Mutational analysis of a minibinder for a bacterial RNA ligase domain

An arginine on a surface loop of the target, a bacterial RNA ligase domain-containing protein, lay against both a helix and a strand of an 85-residue designed binder. All structures and binding outcomes described here were computed from models, and none was measured.

Target sequence: MGWGRARLGARALPSFPEILMKTYPSIGRKIRGRKTKIHRLHLFDKLDGSNLRFEWSRAQGWTRFGTRRQVIDERHTMFGGAMALFESTLAEPIARVAVDQGWDALTAYAEFWGPGSLAGRHDPAAAKHLTLFDIAPHRRGFVGPARFLELFGQLDAPLVPAYLGEHDWTEALVERVRDGALPGVSLEGVVGKGGEGHKVVMAKAKTQAWIDAVLARYGAQEGQRLVAS

Starting binder sequence: EPPLPFELELDKEVDNEKADAAIEIFEAQNSVDISFVLKGKTLLAQMDLTSDNIDDDMTDEEIENKKLEAMEEFVDFFEDYLRKN

Here is the predicted structure of the unmutated complex.
């Protein structure tokens, strides 16, 4: 019944096509709903780059990668080298964890960034880094921040984001971040995470310094569009 | 809840950059997450609601219906965007 709602040549599909990769959810400014019981979040430095996805299975190893919205390959002008970078840095530690945990497949999510990266735009000549920020084992949701720290918190910077501790997610905390008063924030801001599996919750807060930098580099019109993102 | 997978048949092939630009705009205006692959004249995509669109007390059915409504709105938006651009 539901999947029969076709319109203008479109239709919902009865099952998830293999050609698609698991996406990473957009992070809002507030924890979902006032009825959520989760108010304390683990805070991580928010690096300003591009969200990339990397697929692994026990049977095939690392196979596909993509941007937030697309599956791509080595021919991509900006991100084509990302799989090689991932393989030289994050691939082996993540695969080792997956084998130890008994996972058959997962998607790893990393920030692609470097000198000159701002608001998701990059200097093609600059050296790039990948920073792992989340893992979604197949059919298990996200590992959650406590488990993420347990499994990956020992990796050397910048392979994981700086951990800034647990905080109550309040308007006062958001103002502290905006004002540059929370130690350990690199520029853009923070991501706060709580829960695990299919009930993981996330929130973000940005610094005024980042907003000012975006407006200065890209002008009021384009900069405001990028800040709103 | 998993994203809603869907397909859309297009009148002509569309380049990835144009599709990506249109989708980015729709995501921002409607608080959804969309990823996709273009295969010939077919857009294969997945739609999910952001955390801002989901209350803790929504049923699975309510969430799925919101995804279907968002898919229908996306189709209208995407086809109009392609016609104009």
């Amino acid at each position: 019944m539901g999947w029969g709602r076709a319109r203008l040549g479109a239709r919902a599909l009865p099952s998830f096509p293999e050609i698609l990769m698991k996406t990473y959810p957009s992070i809002g400014r507030k924890i979902r709903g006032r009825k959520t019981k989760i108010h304390r979040l683990h805070l991580f430095d928010k690096l300003d780059g591009s969200n990339l996805r990397f697929e692994w299975s026990r049977a095939q190893g690392w196979t596909r990668f993509g941007t937030r919205r697309q599956v791509i390959d080595e021919r991509h002008t900006m991100f084509g080298g990302a799989m090689a970078l991932f393989e030289s840095t994050l691939a082996e530690p993540i695969a080792r964890v997956a084998v130890d945990q008994g996972w058959d497949a997962l998607t790893a999510y990393a920030e692609f960034w470097g000198p000159g990266s701002l608001a998701g735009r990059h200097d093609p000549a600059a050296a790039k880094h990948l920073t792992l920020f989340d893992i979604a084992p197949h059919r298990r949701g996200f590992v959650g921040p406590a488990r993420f720290l347990e499994l990956f918190g020992q990796l050397d910077a910048p392979l994981v984001p700086a951990y800034l501790g647990e905080h109550d997610w309040t308007e006062a905390l958001v103002e502290r971040v905006r004002d540059g008063a929370l130690p350990g924030v690199s520029l853009e801001g923070v991501v706060g995470k709580g829960g695990e599996g299919h009930k993981v919750v996330m929130a973000k807060a940005k610094t005024q310094a980042w907003i000012d930098a975006v407006l200065a580099r890209y002008g009021a019109q384009e900069g405001q569009r990028l800040v709103a993102s | 809840e998993p994203p809603l997978p869907f397909e859309l048949e297009l009148d002509k092939e569309v380049d990835n950059e144009k599709a990506d630009a249109a989708i980015e705009i729709f995501e921002a205006q409607n608080s959804v997450d969309i990823s996709f692959v273009l295969k010939g004249k077919t857009l294969l995509a997945q739609m999910d609601l952001t955390s801002d669109n989901i209350d803790d007390d929504m049923t699975d059915e309510e969430i799925e219906n919101k995804k279907l409504e968002a898919m229908e709105e996306f189709v209208d938006f995407f086809e109009d965007y392609l016609r104009k651009n």

That arginine, Arg69, met the binder's first helix and second strand, while the binder's first strand paired with target residues 9 to 13. Each mutant was compared with the parent sequence, meaning the best design up to that point. All mutations were in the binder.

(1) With Asp33Ala installed, the mutant was predicted to be a far inferior binder. Asp33, on the second strand, had formed a salt bridge with target Arg68 and hydrogen bonds with the backbone and side chain of target Ser26. A methyl group can supply none of these, which may explain why no reliable complex emerged.

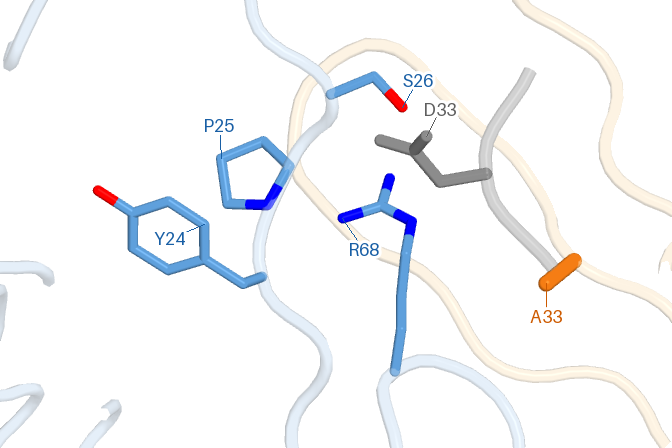
Asp33Ala overlaid on the parent's pose near target Ser26 and Arg68, with the old side chain gray, the new one orange and target residues blue. Only one of the repeated predictions is pictured each time, with dashes for its possible hydrogen bonds; the description keeps to bonds found in a majority of the models.

(2) Leu8Phe gave a binder expected to be much looser than the parent sequence. Leu8, on the first strand, had rested against target Ala10, but the mutant could not be placed with confidence. A rigid aromatic ring may have fitted poorly beside the paired strands.

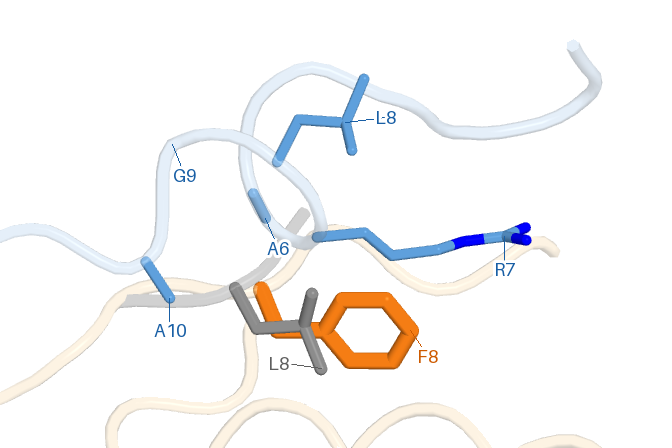
Leu8Phe beside target Gly9 and Ala10.

(3) The predicted consequence of Glu9Asp for complex formation was a large loss. Glu9 had paired with target Gly9 through its backbone, so the contacts did not explain why a shorter side chain left the binding mode uncertain. Aspartate's lower preference for strands was one possible cause.

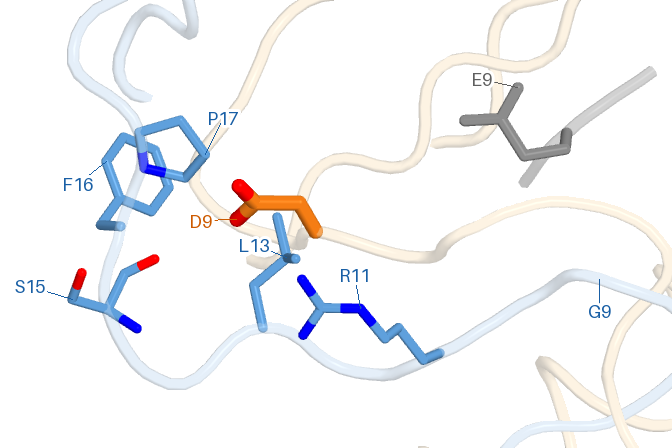
Glu9Asp overlaid on the parent's pose near target Gly9 and Arg11.

(4) For Val75Ala, the prediction was much worse binding. Val75, on the second helix, had packed against target Ala10, and the mutant had no dependable docked position. Removing two methyl groups may have loosened that contact or the binder's own packing.

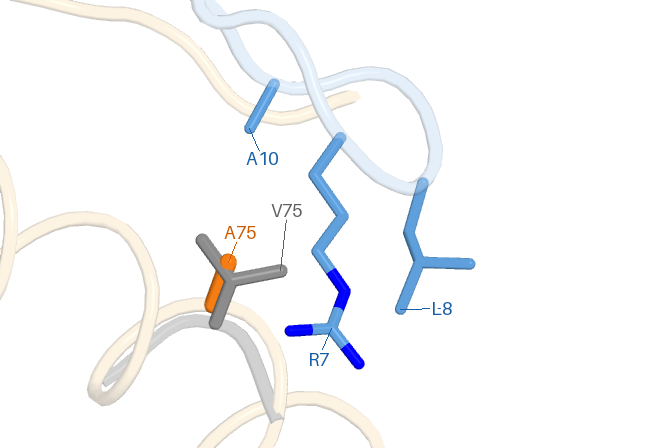
Val75Ala overlaid on the parent's pose near target Leu8 and Ala10.

(5) After Ser51Glu, predicted binding deteriorated sharply. Ser51 lay in a loop against target Arg32. Glutamate might seem a natural partner for arginine, yet no convincing complex resulted, perhaps because the longer, charged side chain sat poorly there.

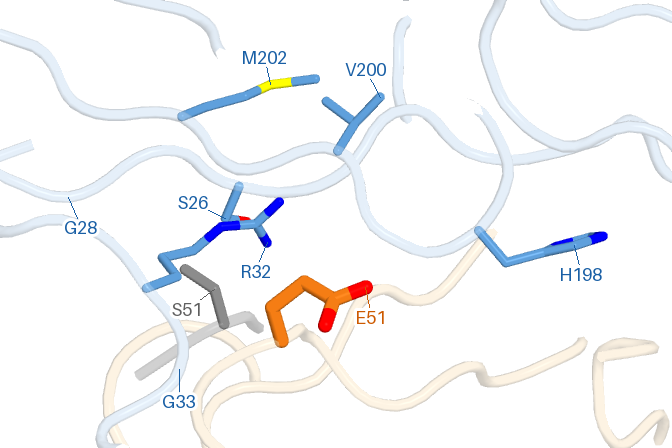
Ser51Glu near target Arg32 and Met202.

(6) Asp33Tyr was judged strongly unfavorable for predicted binding. The mutant had no trustworthy pose. Tyrosine offers bulk and a hydroxyl but, like alanine, lacks the carboxylate that had engaged target Ser26 and Arg68, pointing again to a need for that group.

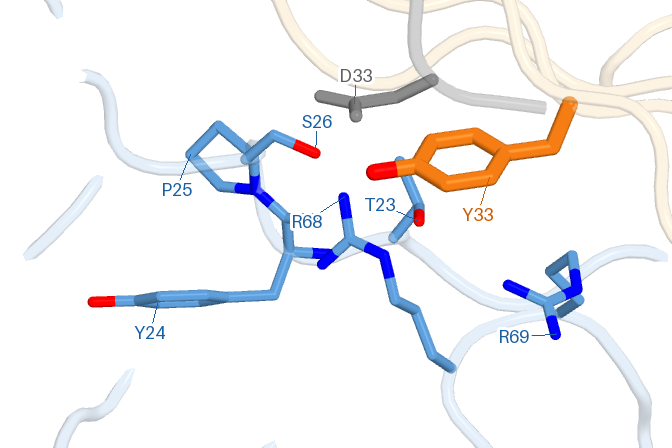
Asp33Tyr overlaid on the parent's pose near target Ser26 and Arg68.

(7) Carrying Ile23Lys, the design was predicted to be a much poorer binder. Ile23, on the first helix, had packed against target Arg69, and without it the docking was unresolved. Lysine probably both weakened this packing and brought a positive charge close to another. The starting design thus remained the parent sequence.

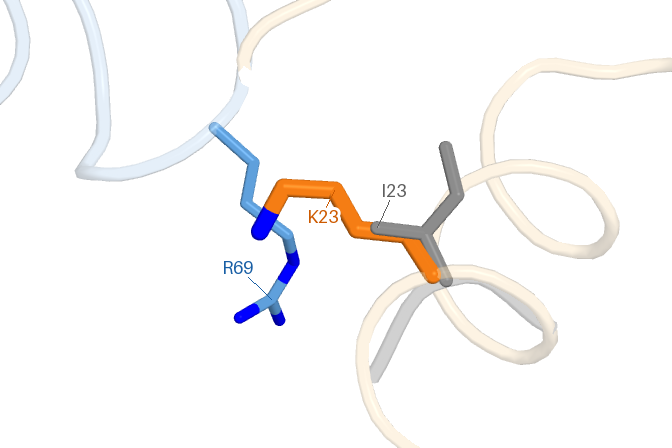
Ile23Lys overlaid on the parent's pose beside target Arg69.

(8) Pro5Ala/Gln46Ala yielded a binder expected to be tighter than the parent sequence. On the first strand, Ala5 kept proline's contacts with target Leu13 and Pro17 but not Phe16, which binder Pro3 now touched. On the third strand, Ala46 retained only target Phe16, giving up packing on Leu20 and Thr23 and a hydrogen bond to the Met21 backbone. Elsewhere, binder Ser35 gained a hydrogen bond to the target Arg69 backbone, and binder Val75 left target Ala10. Smaller residues may have let the binder settle more closely, although this mutant could not separate their contributions. Both mutations were carried forward.

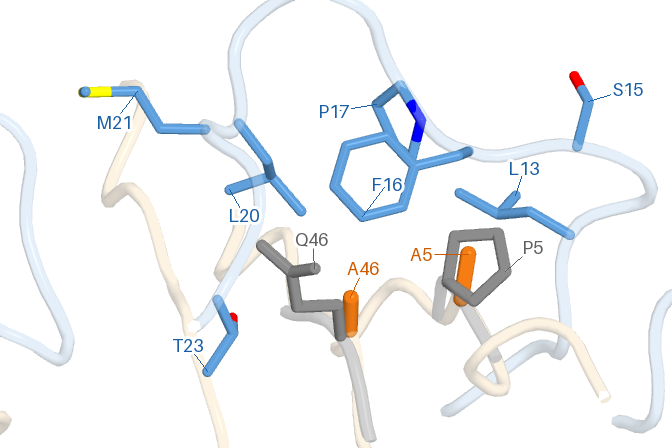
Pro5Ala/Gln46Ala with target Leu13, Phe16, Pro17 and Leu20.

(9) The modeled effect of Glu27Met on complex formation was a loss. Glu27, on the first helix, had both packed against target Arg69 and formed a salt bridge with it. Methionine preserved only the packing, suggesting that the charge mattered. The mutation was dropped.

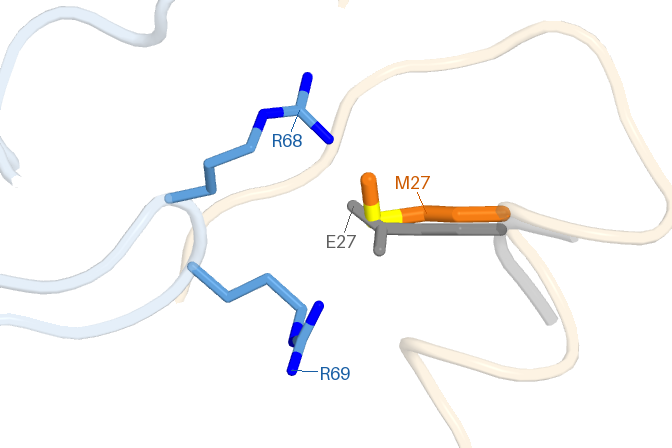
Glu27Met near target Arg68 and Arg69.

(10) For Val37Ala, better binding was predicted. Val37, on the second strand, had touched target Ile19 and Leu20, whereas alanine touched only Ile19. The lost contact did not account for the gain, though a smaller side chain may have relieved crowding. This mutant became the parent sequence.

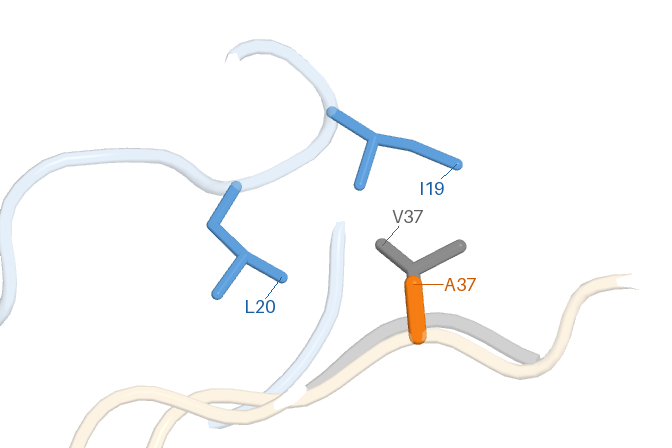
Val37Ala beside target Ile19 and Leu20.

(11) After Ser35Asn, computed binding improved. Ser35, on the second strand, had hydrogen-bonded to the target Arg69 backbone. Asparagine instead packed on target Leu20 and hydrogen-bonded to Thr23, Arg53 and the Met21 backbone. Its amide, which both donates and accepts hydrogen bonds, appeared well matched to this polar cluster. Asn35 joined the parent sequence.

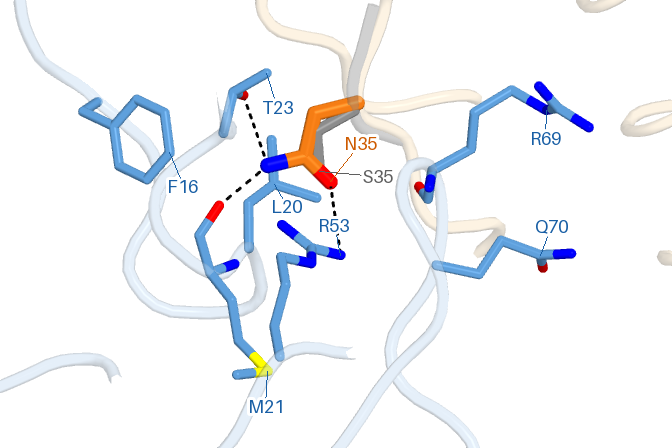
Ser35Asn among target Leu20, Met21, Thr23, Arg53 and Arg69.

(12) Lys39Tyr was judged neutral for predicted binding. Neither residue at this second-strand position made a lasting contact with the target. Binder Ala5 gained packing on target Leu13, and binder Asn16 a hydrogen bond to target Gln70, without evident benefit. The parent sequence kept its lysine.

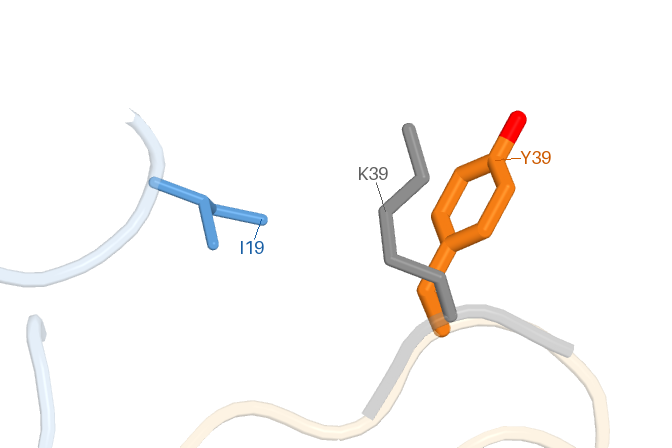
Lys39Tyr with target Ile19.

(13) With Ala46Gln in place, the mutant was predicted to be an inferior binder. The restored glutamine packed on target Phe16, as alanine had, but recovered none of its other original contacts. Binder Asn35 also lost its hydrogen bond to target Thr23, suggesting that the larger neighbor disturbed it. This reversal isolated an advantage for Ala46 in the current background, and alanine stayed.

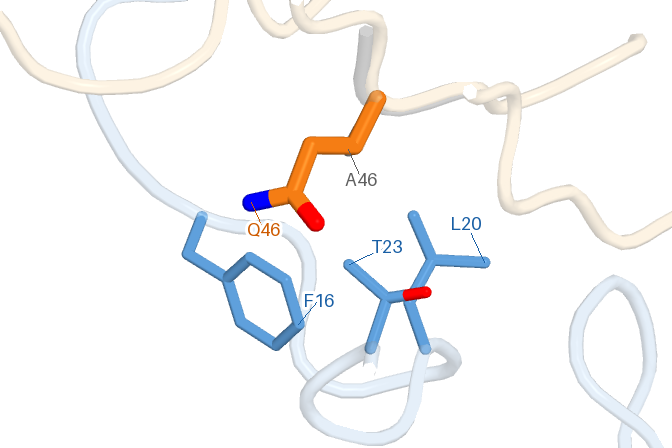
Ala46Gln near target Phe16, Leu20 and Thr23.

(14) Ala45Gln produced a binder expected to be far looser than the parent sequence. Ala45, on the third strand, had only grazed target Leu20, yet the mutant gave no credible complex. So slight a contact explained little; glutamine may have crowded the interface or the binder's own fold.

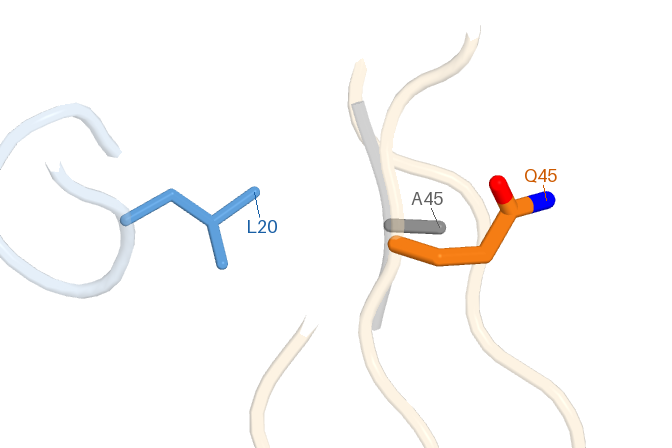
Ala45Gln near target Leu20.

(15) The predicted result of Asp33Leu for complex formation was a loss. Leucine packed against target Ser26 and Arg68 but formed neither the hydrogen bonds nor the salt bridge. Binder Met58 and Ile63 also lost contact with target Arg34, while binder Glu72 reached target Arg7. As with alanine and tyrosine, the missing carboxylate was the likeliest cause, and Asp33 was retained.

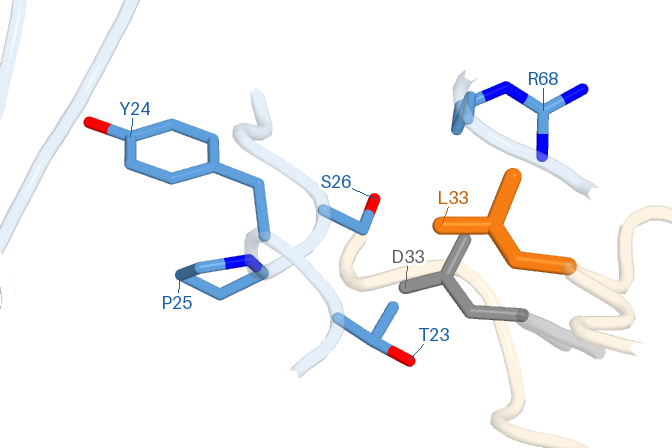
Asp33Leu beside target Ser26 and Arg68.

(16) For Asn35Ser/Ser51Glu, the prediction was worse binding. Serine returned to the target Arg69 backbone, abandoning asparagine's network, while Glu51 only brushed target Arg32 and Met202. Binder Asp60 and Ile63 lost target Arg34, and new contacts from binder Ala5 and Asp56 did not compensate. The loss could not be apportioned, although each substituted residue had been the poorer choice in an earlier single comparison. Neither was kept.

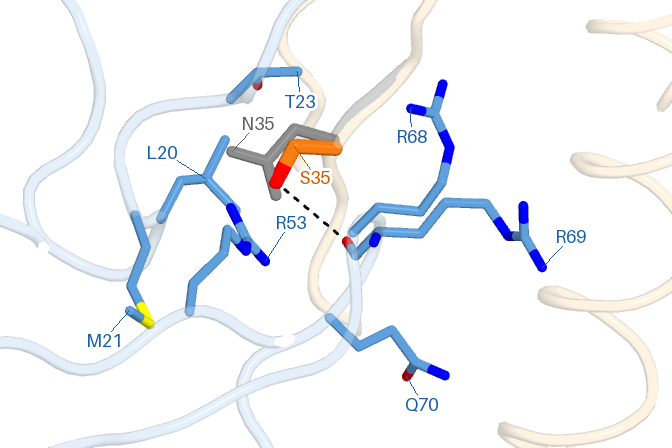
Asn35Ser near target Met21, Thr23, Arg53 and Arg69.

(17) After Leu8Lys, modeled binding deteriorated. Lysine kept the packing on target Ala10, added Gly9 and hydrogen-bonded to the backbone of the target's own Leu8. However, binder Met58, Asp60 and Ile63 all lost contact with target Arg34. Together with the phenylalanine mutant, this suggested that leucine helped to seat the binder in a way that added local contacts could not replace. The parent sequence was unchanged.

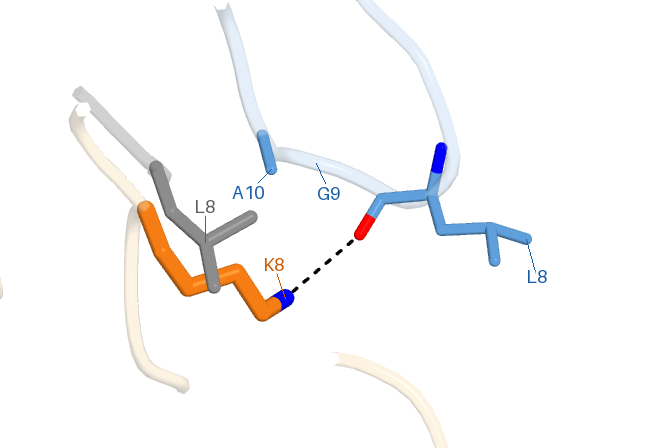
Leu8Lys beside target Leu8, Gly9 and Ala10.

The best design overall was Pro5Ala/Ser35Asn/Val37Ala/Gln46Ala. It had a confidently modeled interface and was predicted to bind far better than the starting design.

Final binder sequence: EPPLAFELELDKEVDNEKADAAIEIFEAQNSVDINFALKGKTLLAAMDLTSDNIDDDMTDEEIENKKLEAMEEFVDFFEDYLRKN

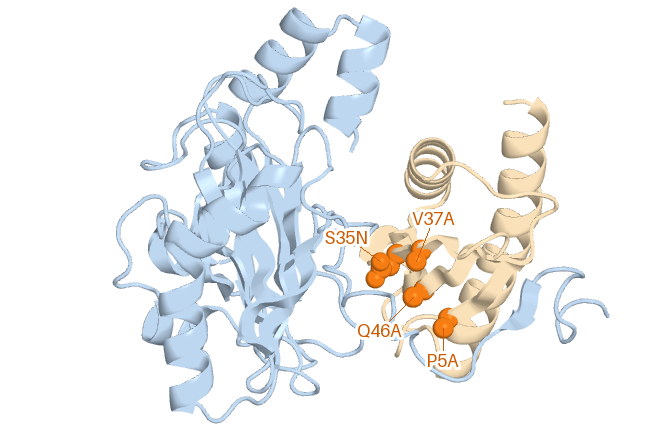
The final complex, with the target pale blue, the binder pale orange and side chains that differ from the start shown as orange spheres.

The predictions favored a binder that met this target's arginines with well-placed acids. Binder Asp20, Glu24 and Glu27 surrounded target Arg69, with Ile23 supplying nonpolar packing, while Asp33 engaged target Arg68 and Ser26. Backbone pairing ran from binder positions 5, 7 and 9 to target Leu13, Arg11 and Gly9, and from binder Phe36 to target Arg69. Binder Met58, Asp60 and Ile63 held target Arg34, although these contacts were inferred to help only from their loss in poorer mutants. Near target Phe16, Ile19 and Leu20, the models preferred alanine at binder positions 37, 45 and 46, with an asparagine amide at 35 to reach target Met21, Thr23 and Arg53. They also favored keeping Leu8, Glu9, Ser51 and Val75 over the replacements tried. They disfavored removing the acid at 27 or 33, placing a positive charge at 23, enlarging 45 or 46, and introducing glutamate at 51 merely because an arginine lay nearby.